Designing an antibody against a nuclear transport factor 2 family protein

A methionine sits on a loop of this nuclear transport factor 2 family protein from Actinomycetes, offering a binder both a hydrophobic side chain and an accessible backbone. Nearby lie a helix and a hairpin tipped by proline and aspartate.

Target sequence: MTDAELVRRYVDIYNSGDAAALGVFYAADVVLVDPMSPEPMKGREAVLATASAFRRAFPDMLWTLTGDPVVGSGAIAWELHATGTMTGPMPGPDGEILATGKPFAVDMAIFWTLGTGDLIVEECAYFDSTGMLAQLGLMG

Starting antibody Fv: VH: QVQLQQSGPELVKPGASVKISCKASGYTYLMDYANWVKQRPGQGLEWIGRILLLNGEINYSEKFKGKATLTADKSSSTAYMHLSSLTSVDSAVYFCARLFLALFSKDFKVYWGQGTSVTVSS VL: DILLTQSPAILSVSPGERVSLSCRASQSVDNYLHWYQQRTNGSPRPLIKYASTLASGIPSRFSGSGSGTDFTLNINSVESEDIADYFCQQAKNGIYTFGAGTKLELK

Modelled complex:
């Protein structure tokens, strides 16, 4: 499977709404770094739980590739446009944060480090999380 | 790593007010809940209230309504608690606990300040 | 407010023993229950998040279980550095409470 095919397959599964199916791409000990978490998340199960929480909050979430991946030895960088409407709840410190019904659109960059068997051992995501929260009406 | 610095000890007379601070430095985060917790000598922890620095949203424990007022300065990453009409039962160590919430996951990171001693003497 | 009852109030143990600390809520807090350790003259230190998730930097001898109203903190082989007060805290619905604590001490 080429690196470009890997990204397309990942996006297709992501857009299917089956977050658990993304597990085939990740190493068991994968590390996720993104602006949505104050510390790196560790482990395949934690990464899949995050994807599931996104899908629950945004049942209509759609990722669209915005260019060809940039590939290097054991690394893939790729960009996408993400859209969704907050019609479901998300986790909060006191229980669930209720749906706002508001849409968001954000551009993202994703960097993968691949290990044995072309499994993702590190994923770093970059996007404007402040802007996303503002669009969703979560900044007050 | 995040470092929290609370303001120094306060020695005050009954009926006075005090304002204590909690500044975060190093790395800070968008979803930052500043909690305040009271601990009298030899006693457990009592939650006073919290403020979300991002938008100023506050929740108070019913026991501390009218006693504590929470404010924050988002630009300096500093939370404040004002305690009014102090009496001997207000003598305690007051902790700041900053909770940084991950979005769309179960995770958070909490950091505790060193505590601020408030002594009300008559 | 949701009341948290911790038991026992004091637990005396020898190094290497397994211990279990109880926290019971007056009404369901789902999994919004956290555990903290506080050594003498120290600030509280997070141990367990959401009933069962180990906080960053906490040794694997600590574990948590439970949901709803009944929660347990376990230390599977107590070390001398574990001598401290242990507090549970509920975080449901934006009004938090702490249990009164369990003091863990050496025999």
């Amino acid at each position: 499977m080429t690196d470009a095919e890997l990204v397309r397959r990942y996006v297709d599964i992501y857009n299917s709404g089956d977050a658990a199916a993304l597990g085939v791409f990740y190493a068991a000990d994968v590390v996720l770094v993104d602006p949505m978490s104050p510390e790196p998340m560790k482990g395949r199960e934690a990464v899949l739980a995050t994807a599931s929480a996104f899908r629950r909050a945004f049942p209509d979430m759609l990722w669209t590739l915005t260019g060809d991946p940039v590939v290097g030895s054991g690394a893939i960088a790729w960009e996408l446009h993400a859209t969704g409407t907050m019609t479901g709840p998300m986790p909060g410190p006191d229980g669930e944060i209720l749906a706002t019904g508001k849409p968001f659109a954000v551009d993202m960059a994703i960097f993968w480090t691949l290990g044995t068997g072309d499994l993702i051992v590190e994923e770093c995501a970059y996007f404007d999380s402040t802007g996303m929260l503002a669009q969703l009406g979560l900044m007050g | 790593q995040v470092q929290l610095q609370q303001s120094g000890p306060e020695l005050v007379k009954p009926g006075a007010s005090v304002k204590i601070s909690c500044k975060a430095s190093g790395y800070t985060y968008l979803m930052d809940y500043a909690n305040w917790v009271k601990q009298r000598p030899g006693q457990g922890l009592e939650w006073i209230g919290r403020i979300l620095l991002l938008n100023g949203e506050i929740n108070y424990s019913e026991k501390f309504k009218g006693k504590a007022t929470l404010t924050a300065d988002k630009s300096s990453s500093t939370a404040y608690m004002h305690l009014s009409s102090l009496t001997s039962v207000d003598s305690a160590v007051y902790f700041c606990a900053r909770l940084f919430l991950a979005l769309f996951s179960k995770d958070f990171k909490v950091y505790w300040g060193q505590g601020t001693s408030v002594t009300v003497s008559s | 407010d949701i009341l948290l009852t911790q038991s026992p109030a004091i637990l005396s143990v020898s190094p290497g023993e397994r211990v279990s600390l109880s926290c019971r809520a007056s009404q369901s807090v789902d999994n919004y229950l956290h555990w903290y350790q506080q050594r003498t003259n120290g600030s509280p230190r997070p141990l367990i998040k959401y009933a069962s998730t180990l906080a960053s930097g906490i040794p694997s001898r600590f574990s948590g279980s439970g949901s709803g109203t009944d929660f347990t903190l376990n230390i599977n082989s107590v070390e001398s550095e574990d001598i401290a007060d242990y507090f549970c805290q509920q975080a449901k619905n934006g009004i938090y409470t702490f249990g009164a604590g369990t003091k863990l001490e050496l025999k």

HC and LC mark the binder's heavy and light chains, each numbered sequentially. All structures and outcomes are computed, by comparing modelled interfaces, and none is measured. Each trial alters the current lead, initially the starting design.

Trial 1. HC Lys109Tyr replaces a lysine that lies against target Glu39 and forms a salt bridge with it. Is it true, as a colleague thinks, that this variant binds more poorly than the current lead?

Prediction: Yes, far more poorly. No reliable pose emerges, but losing the positive charge opposite the glutamate is a likely cause.

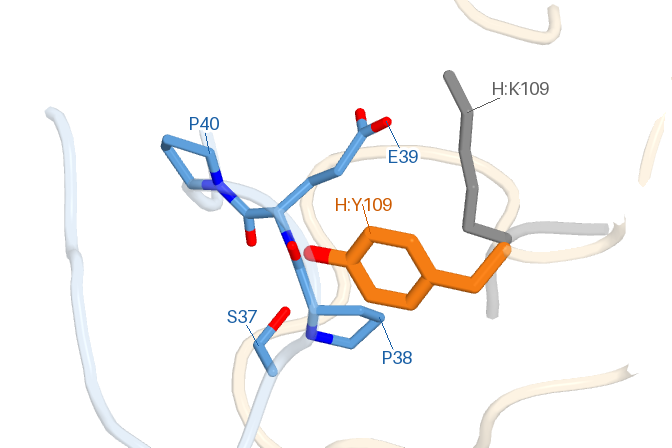
HC Lys109Tyr is overlaid on the earlier pose near target Pro38 and Glu39, with the old side chain gray, the new one orange and target residues blue. These views use one predicted model apiece and draw its polar contacts as dashes; the text counts only contacts that most of the models share.

Trial 2. HC Leu30 touches target Leu133 on the helix. Is binding lower or higher after HC Leu30Ala?

Prediction: Lower. The variant's contacts are uncertain, though alanine is probably too short to reach the helix.

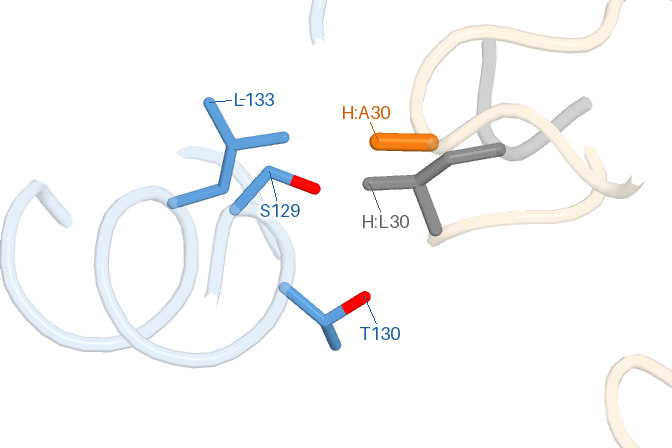
HC Leu30Ala is shown with target Ser129, Thr130 and Leu133.

Trial 3. HC Phe104 nestles among target Met36, Phe54, Ala57, Phe58, Met90 and Met132. If the HC Phe104Lys variant were made, would it lose grip on the target?

Prediction: Yes, its grip would loosen greatly. It cannot be placed with confidence. Burying a charge in this hydrophobic pocket is presumably costly, as is losing the ring.

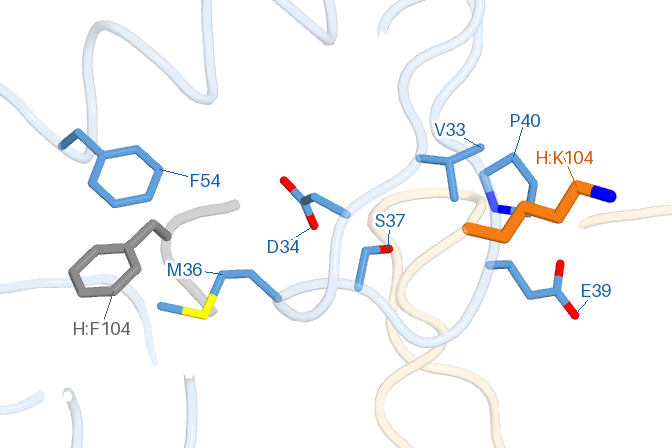
HC Phe104Lys is overlaid on the earlier pose near target Asp34, Met36 and Phe54.

Trial 4. HC Leu103 contacts target Met36 and Leu133, and its backbone hydrogen-bonds to that methionine's backbone. Does the HC Leu103Phe variant bind less well than the current lead?

Prediction: No, it binds better, and the change is carried forward. Phenylalanine keeps those interactions and also reaches target Met90, suggesting that it fills the hydrophobic space more fully. Elsewhere, HC Leu99 meets target Pro93, while HC Tyr29 loses hydrogen bonds to target Met36 and Ser37.

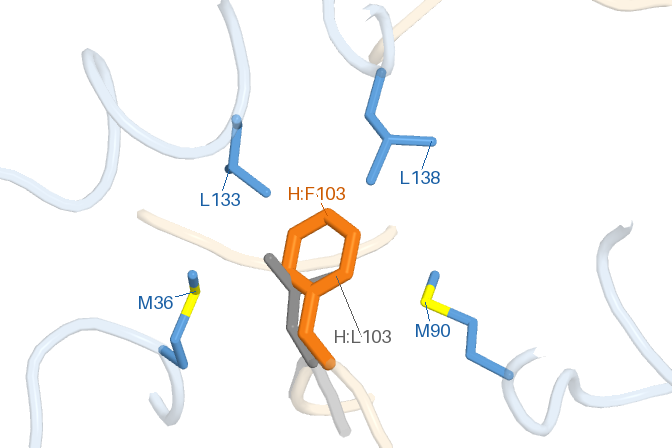
HC Leu103Phe is shown with target Met36, Met90, Leu133 and Leu138.

Trial 5. LC Tyr32 lies across target Pro93, Asp94 and Gly95. Does LC Tyr32Asn render the antibody less effective at binding?

Prediction: Yes, far less effective. With no dependable pose, the likeliest explanation is that a small amide cannot cover the hairpin tip as a broad ring does.

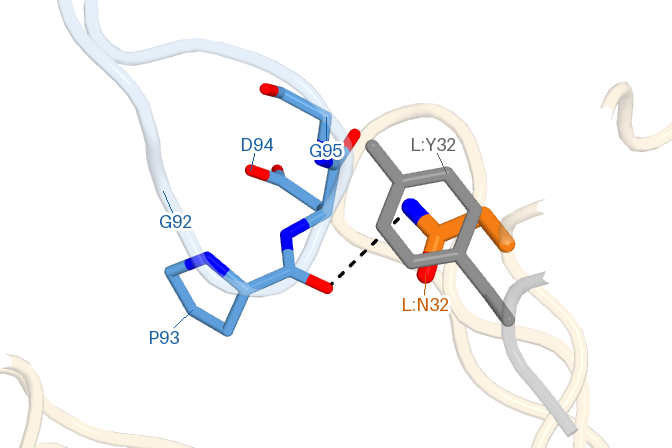
LC Tyr32Asn is shown with target Gly92 through Gly95.

Trial 6. LC Tyr96Phe removes the hydroxyl from a residue resting against target Asp94. My colleague expects poorer binding than with the current lead; would you agree?

Prediction: Yes, much poorer. The new contacts are unresolved. The tyrosine hydrogen-bonds to this aspartate in the starting model, so its hydroxyl may help accommodate the charge.

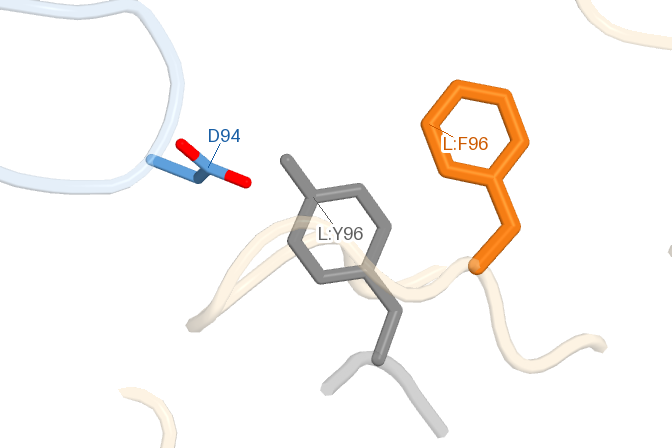
LC Tyr96Phe is shown with target Asp94.

Trial 7. HC Ala102 touches target Ser37, LC Ala91 grazes target Pro93 and Asp94, and the backbone of LC Gly94 hydrogen-bonds to target Asp94. Is binding lower or higher after HC Ala102Ser, LC Ala91Asn and LC Gly94Lys together?

Prediction: Higher, and all three join the current lead. The pose shifts, and LC Asn91 hydrogen-bonds to the backbone of target Pro93 while contacting target Asp94. The new serine and lysine make only glancing contact, and HC Asn55 gains a hydrogen bond to the backbone of target Met139. The added bonds may explain the gain, but no single change can be credited.

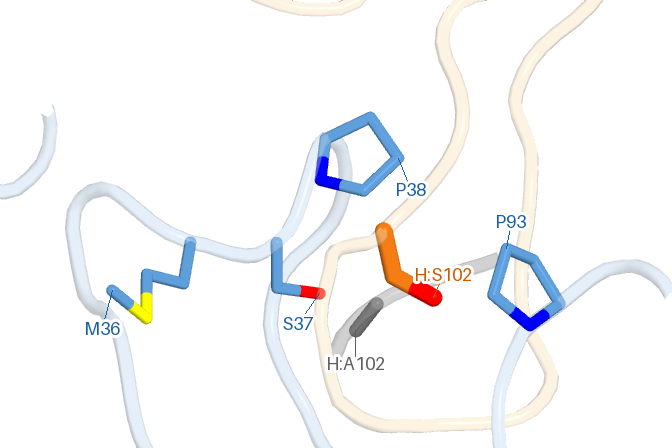
HC Ala102Ser is shown with target Met36, Ser37, Pro38 and Pro93.

Trial 8. HC Leu30 now contacts target Thr130, HC Phe108 skims target Pro38 and Glu39, and LC Lys94 brushes target Asp94. Would a variant with HC Leu30Ile, HC Phe108Tyr and LC Lys94Val lose grip?

Prediction: Yes, its grip would loosen sharply. Isoleucine touches target Ser129 and Thr130, tyrosine stays peripheral, and valine meets target Asp94. HC Phe104 loses target Ile97 and Leu138, and LC Tyr32 loses a hydrogen bond to target Gly92. These losses, or removing a positive charge near the aspartate, could be responsible.

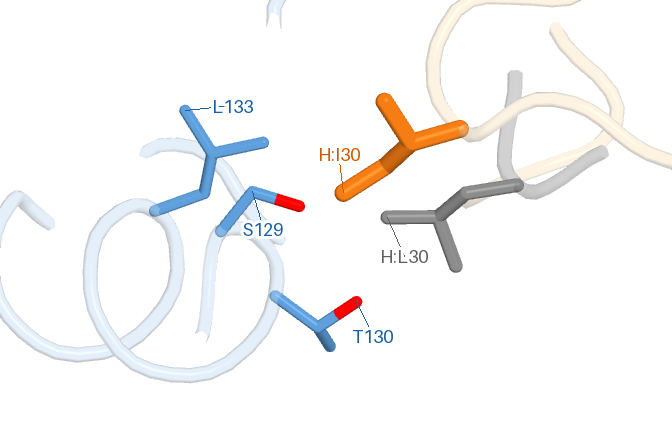
HC Leu30Ile is shown with target Ser129, Thr130 and Leu133.

Trial 9. HC Leu30Asp puts an acid in place of the leucine beside target Thr130. Does this variant bind less well than the current lead?

Prediction: No, it binds better and becomes the current lead. Aspartate still touches the threonine. HC Ser102 gains a hydrogen bond to the backbone of target Met36, and HC Phe103 reaches target Ser129 and Thr130, although HC Asn55 loses its bond to target Met139. This polar end of the helix plausibly suits a polar side chain long enough to reach it.

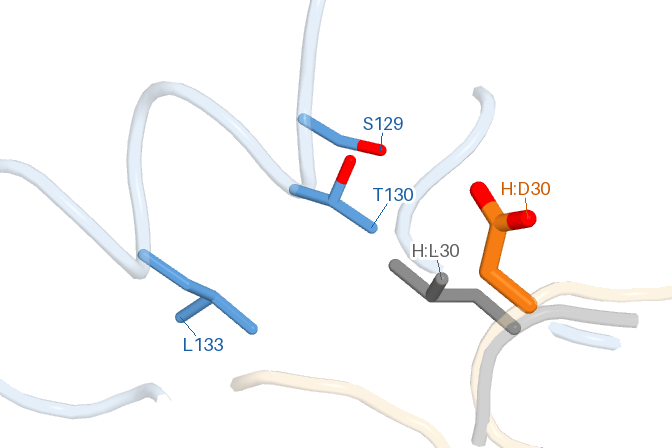
HC Leu30Asp is shown with target Ser129, Thr130 and Leu133.

Trial 10. HC Tyr29 hydrogen-bonds to the backbone of target Met36 and Ser37 and leans on target Pro38. HC Glu57 touches target Gly140, and HC Phe108 grazes target Pro38 and Glu39. Do HC Tyr29Trp, HC Glu57Arg and HC Phe108Leu together make the binder less effective?

Prediction: Yes, much less effective. No trustworthy pose results. Tryptophan may be unable to reproduce tyrosine's hydrogen bonds, but the charge reversal or the smaller leucine could also contribute.

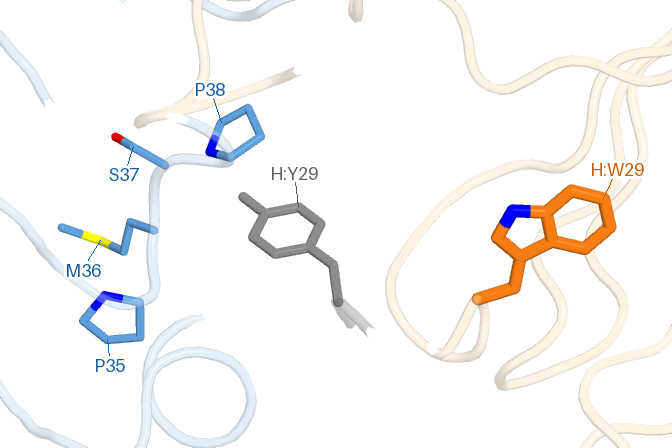
HC Tyr29Trp is overlaid on the earlier pose near target Pro35 through Pro38.

Trial 11. HC Phe103 spans target Met36 and the helix, HC Phe104 fills the pocket around target Phe54, and LC Tyr50 touches target Pro93 and hydrogen-bonds to its backbone. Is it true, as my colleague suspects, that combining HC Phe103Leu, HC Phe104Trp and LC Tyr50Phe weakens binding?

Prediction: Yes, greatly. Leucine trades target Ser129 and Thr130 for Ile97. Tryptophan hydrogen-bonds to target Asp34 and meets Met132, but gives up target Ile97, Leu133 and Leu138. LC Phe50 touches the proline without the hydrogen bond, and the salt bridge from LC Lys49 to target Glu39 disappears. Together, the losses seem to outweigh the gains.

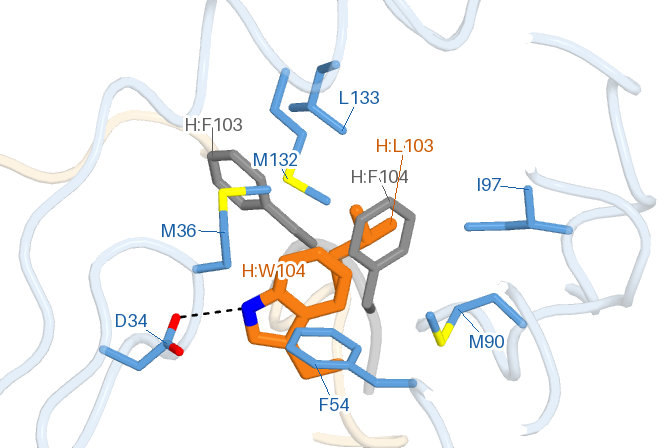
HC Phe104Trp and HC Phe103Leu are shown with target Asp34, Met36, Phe54, Ile97 and Leu133.

Trial 12. HC Asp30 touches target Thr130, HC Leu101 touches target Pro93, and HC Phe103 lies along the helix while pairing backbones with target Met36. Is binding lower or higher after HC Asp30Leu, HC Leu101Phe and HC Phe103Leu?

Prediction: Lower. In a shifted pose, HC Leu30 contacts target Met36, Thr130 and Leu133, and HC Phe101 stays on the proline. HC Leu103 touches target Ile97 and Leu133 but loses the backbone pairing. Undoing two favorable changes probably matters, and the effect of HC Phe101 alone is unknown.

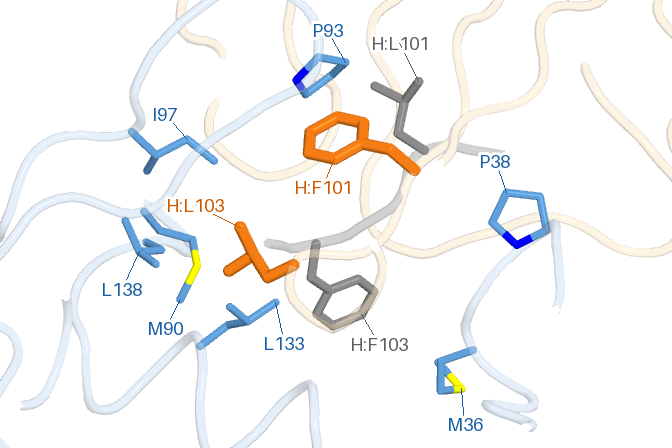
HC Phe103Leu and HC Leu101Phe are shown with target Met36, Pro93, Ile97 and Leu133.

Trial 13. HC Ser105 and LC Asn93 make backbone-to-backbone hydrogen bonds with target Pro91 and Asp94, respectively, while LC Tyr50 bonds to the backbone of target Pro93. Would a variant with HC Ser105Met, LC Tyr50Ile and LC Asn93Thr lose grip?

Prediction: Yes, its grip would be far looser. None of the new residues keeps a consistent contact with the target. Their combined release of the hairpin is the likely cause, suggesting that even backbone bonds depend on the surrounding side chains.

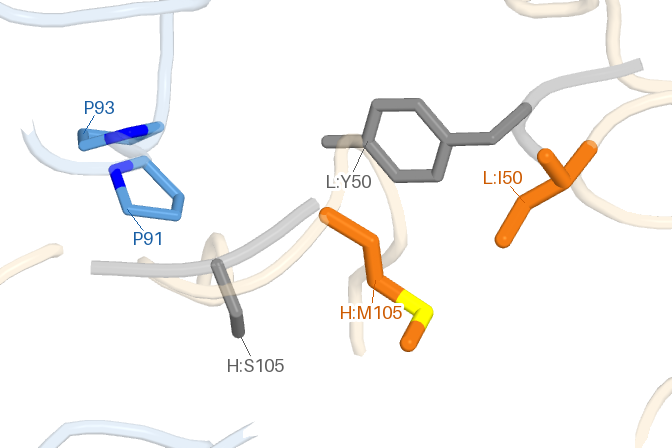
HC Ser105Met and LC Tyr50Ile are shown with target Pro91 and Pro93.

Trial 14. HC Met31 rests against target Leu133 and Met139. Does the HC Met31Phe variant bind less well than the current lead?

Prediction: No, about as well, and the change is not kept. The ring retains both contacts and adds target Met36 and Thr130. However, HC Phe103 moves from target Ser129 and Thr130 to Ile97 and Leu138, and HC Ser102 loses its bond to target Met36, so the effects may cancel.

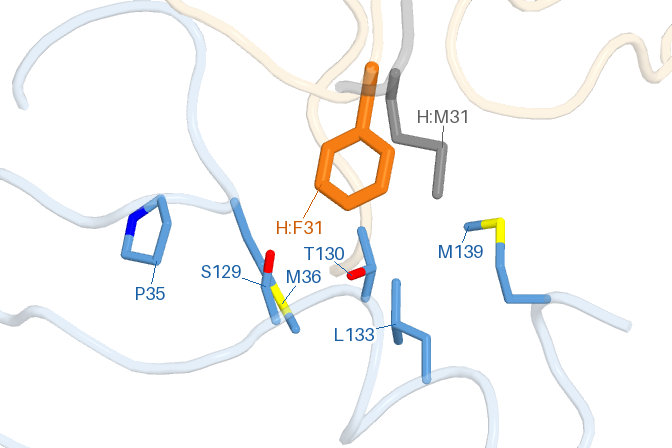
HC Met31Phe is shown with target Met36, Thr130, Leu133 and Met139.

Trial 15. HC Asp107 sits near target Glu39, another negative charge. Does HC Asp107Asn render the binder less effective?

Prediction: No, about equally effective, so the current lead stands. Asparagine hydrogen-bonds to the glutamate, but HC Ser102 loses its bond to target Met36, perhaps offsetting the relief from repulsion.

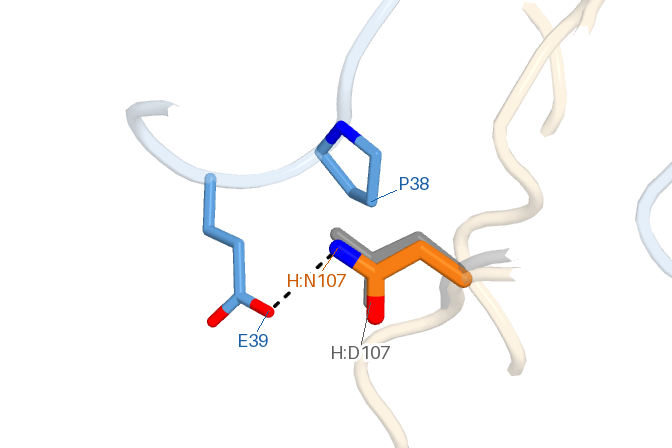
HC Asp107Asn is shown with target Pro38 and Glu39.

The best design overall comes from trial 9 and is predicted to bind far better than the start. It carries HC Leu30Asp, HC Ala102Ser, HC Leu103Phe, LC Ala91Asn and LC Gly94Lys.

Final sequence: VH: QVQLQQSGPELVKPGASVKISCKASGYTYDMDYANWVKQRPGQGLEWIGRILLLNGEINYSEKFKGKATLTADKSSSTAYMHLSSLTSVDSAVYFCARLFLSFFSKDFKVYWGQGTSVTVSS VL: DILLTQSPAILSVSPGERVSLSCRASQSVDNYLHWYQQRTNGSPRPLIKYASTLASGIPSRFSGSGSGTDFTLNINSVESEDIADYFCQQNKNKIYTFGAGTKLELK

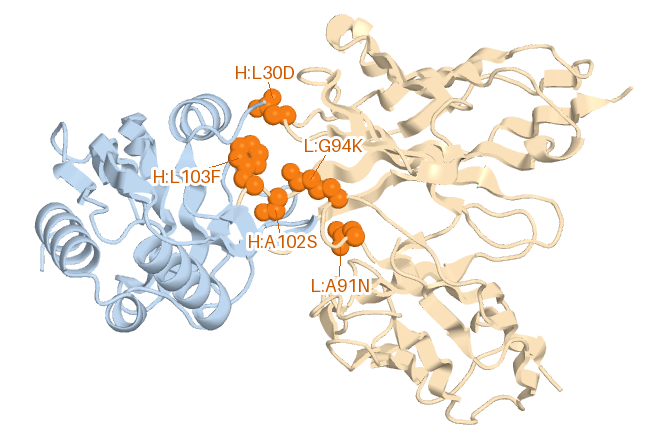
The final complex shows the target in pale blue, the binder in pale orange and side chains that differ from the start as orange spheres.

The predictions favor a hydrophobic core around target Met36, with phenylalanines at HC 103 and 104, flanked by HC Tyr29 and HC Ser102 bonding to the loop's backbone. Beside target Thr130, they prefer aspartate to leucine at HC 30. At the hairpin, they favor tyrosines at LC 32 and 96, with hydrogen bonds from LC Tyr50, LC Asn91, LC Asn93 and HC Ser105, although these four, like HC 29 and 102, are tested only in groups. Near target Glu39, they favor lysine at HC 109.

They argue against putting a charge in the pocket, trimming HC 30 to alanine, or stripping rings and hydroxyls from around the hairpin. Extra contact at the rim brings little predicted benefit when existing interactions are lost in exchange.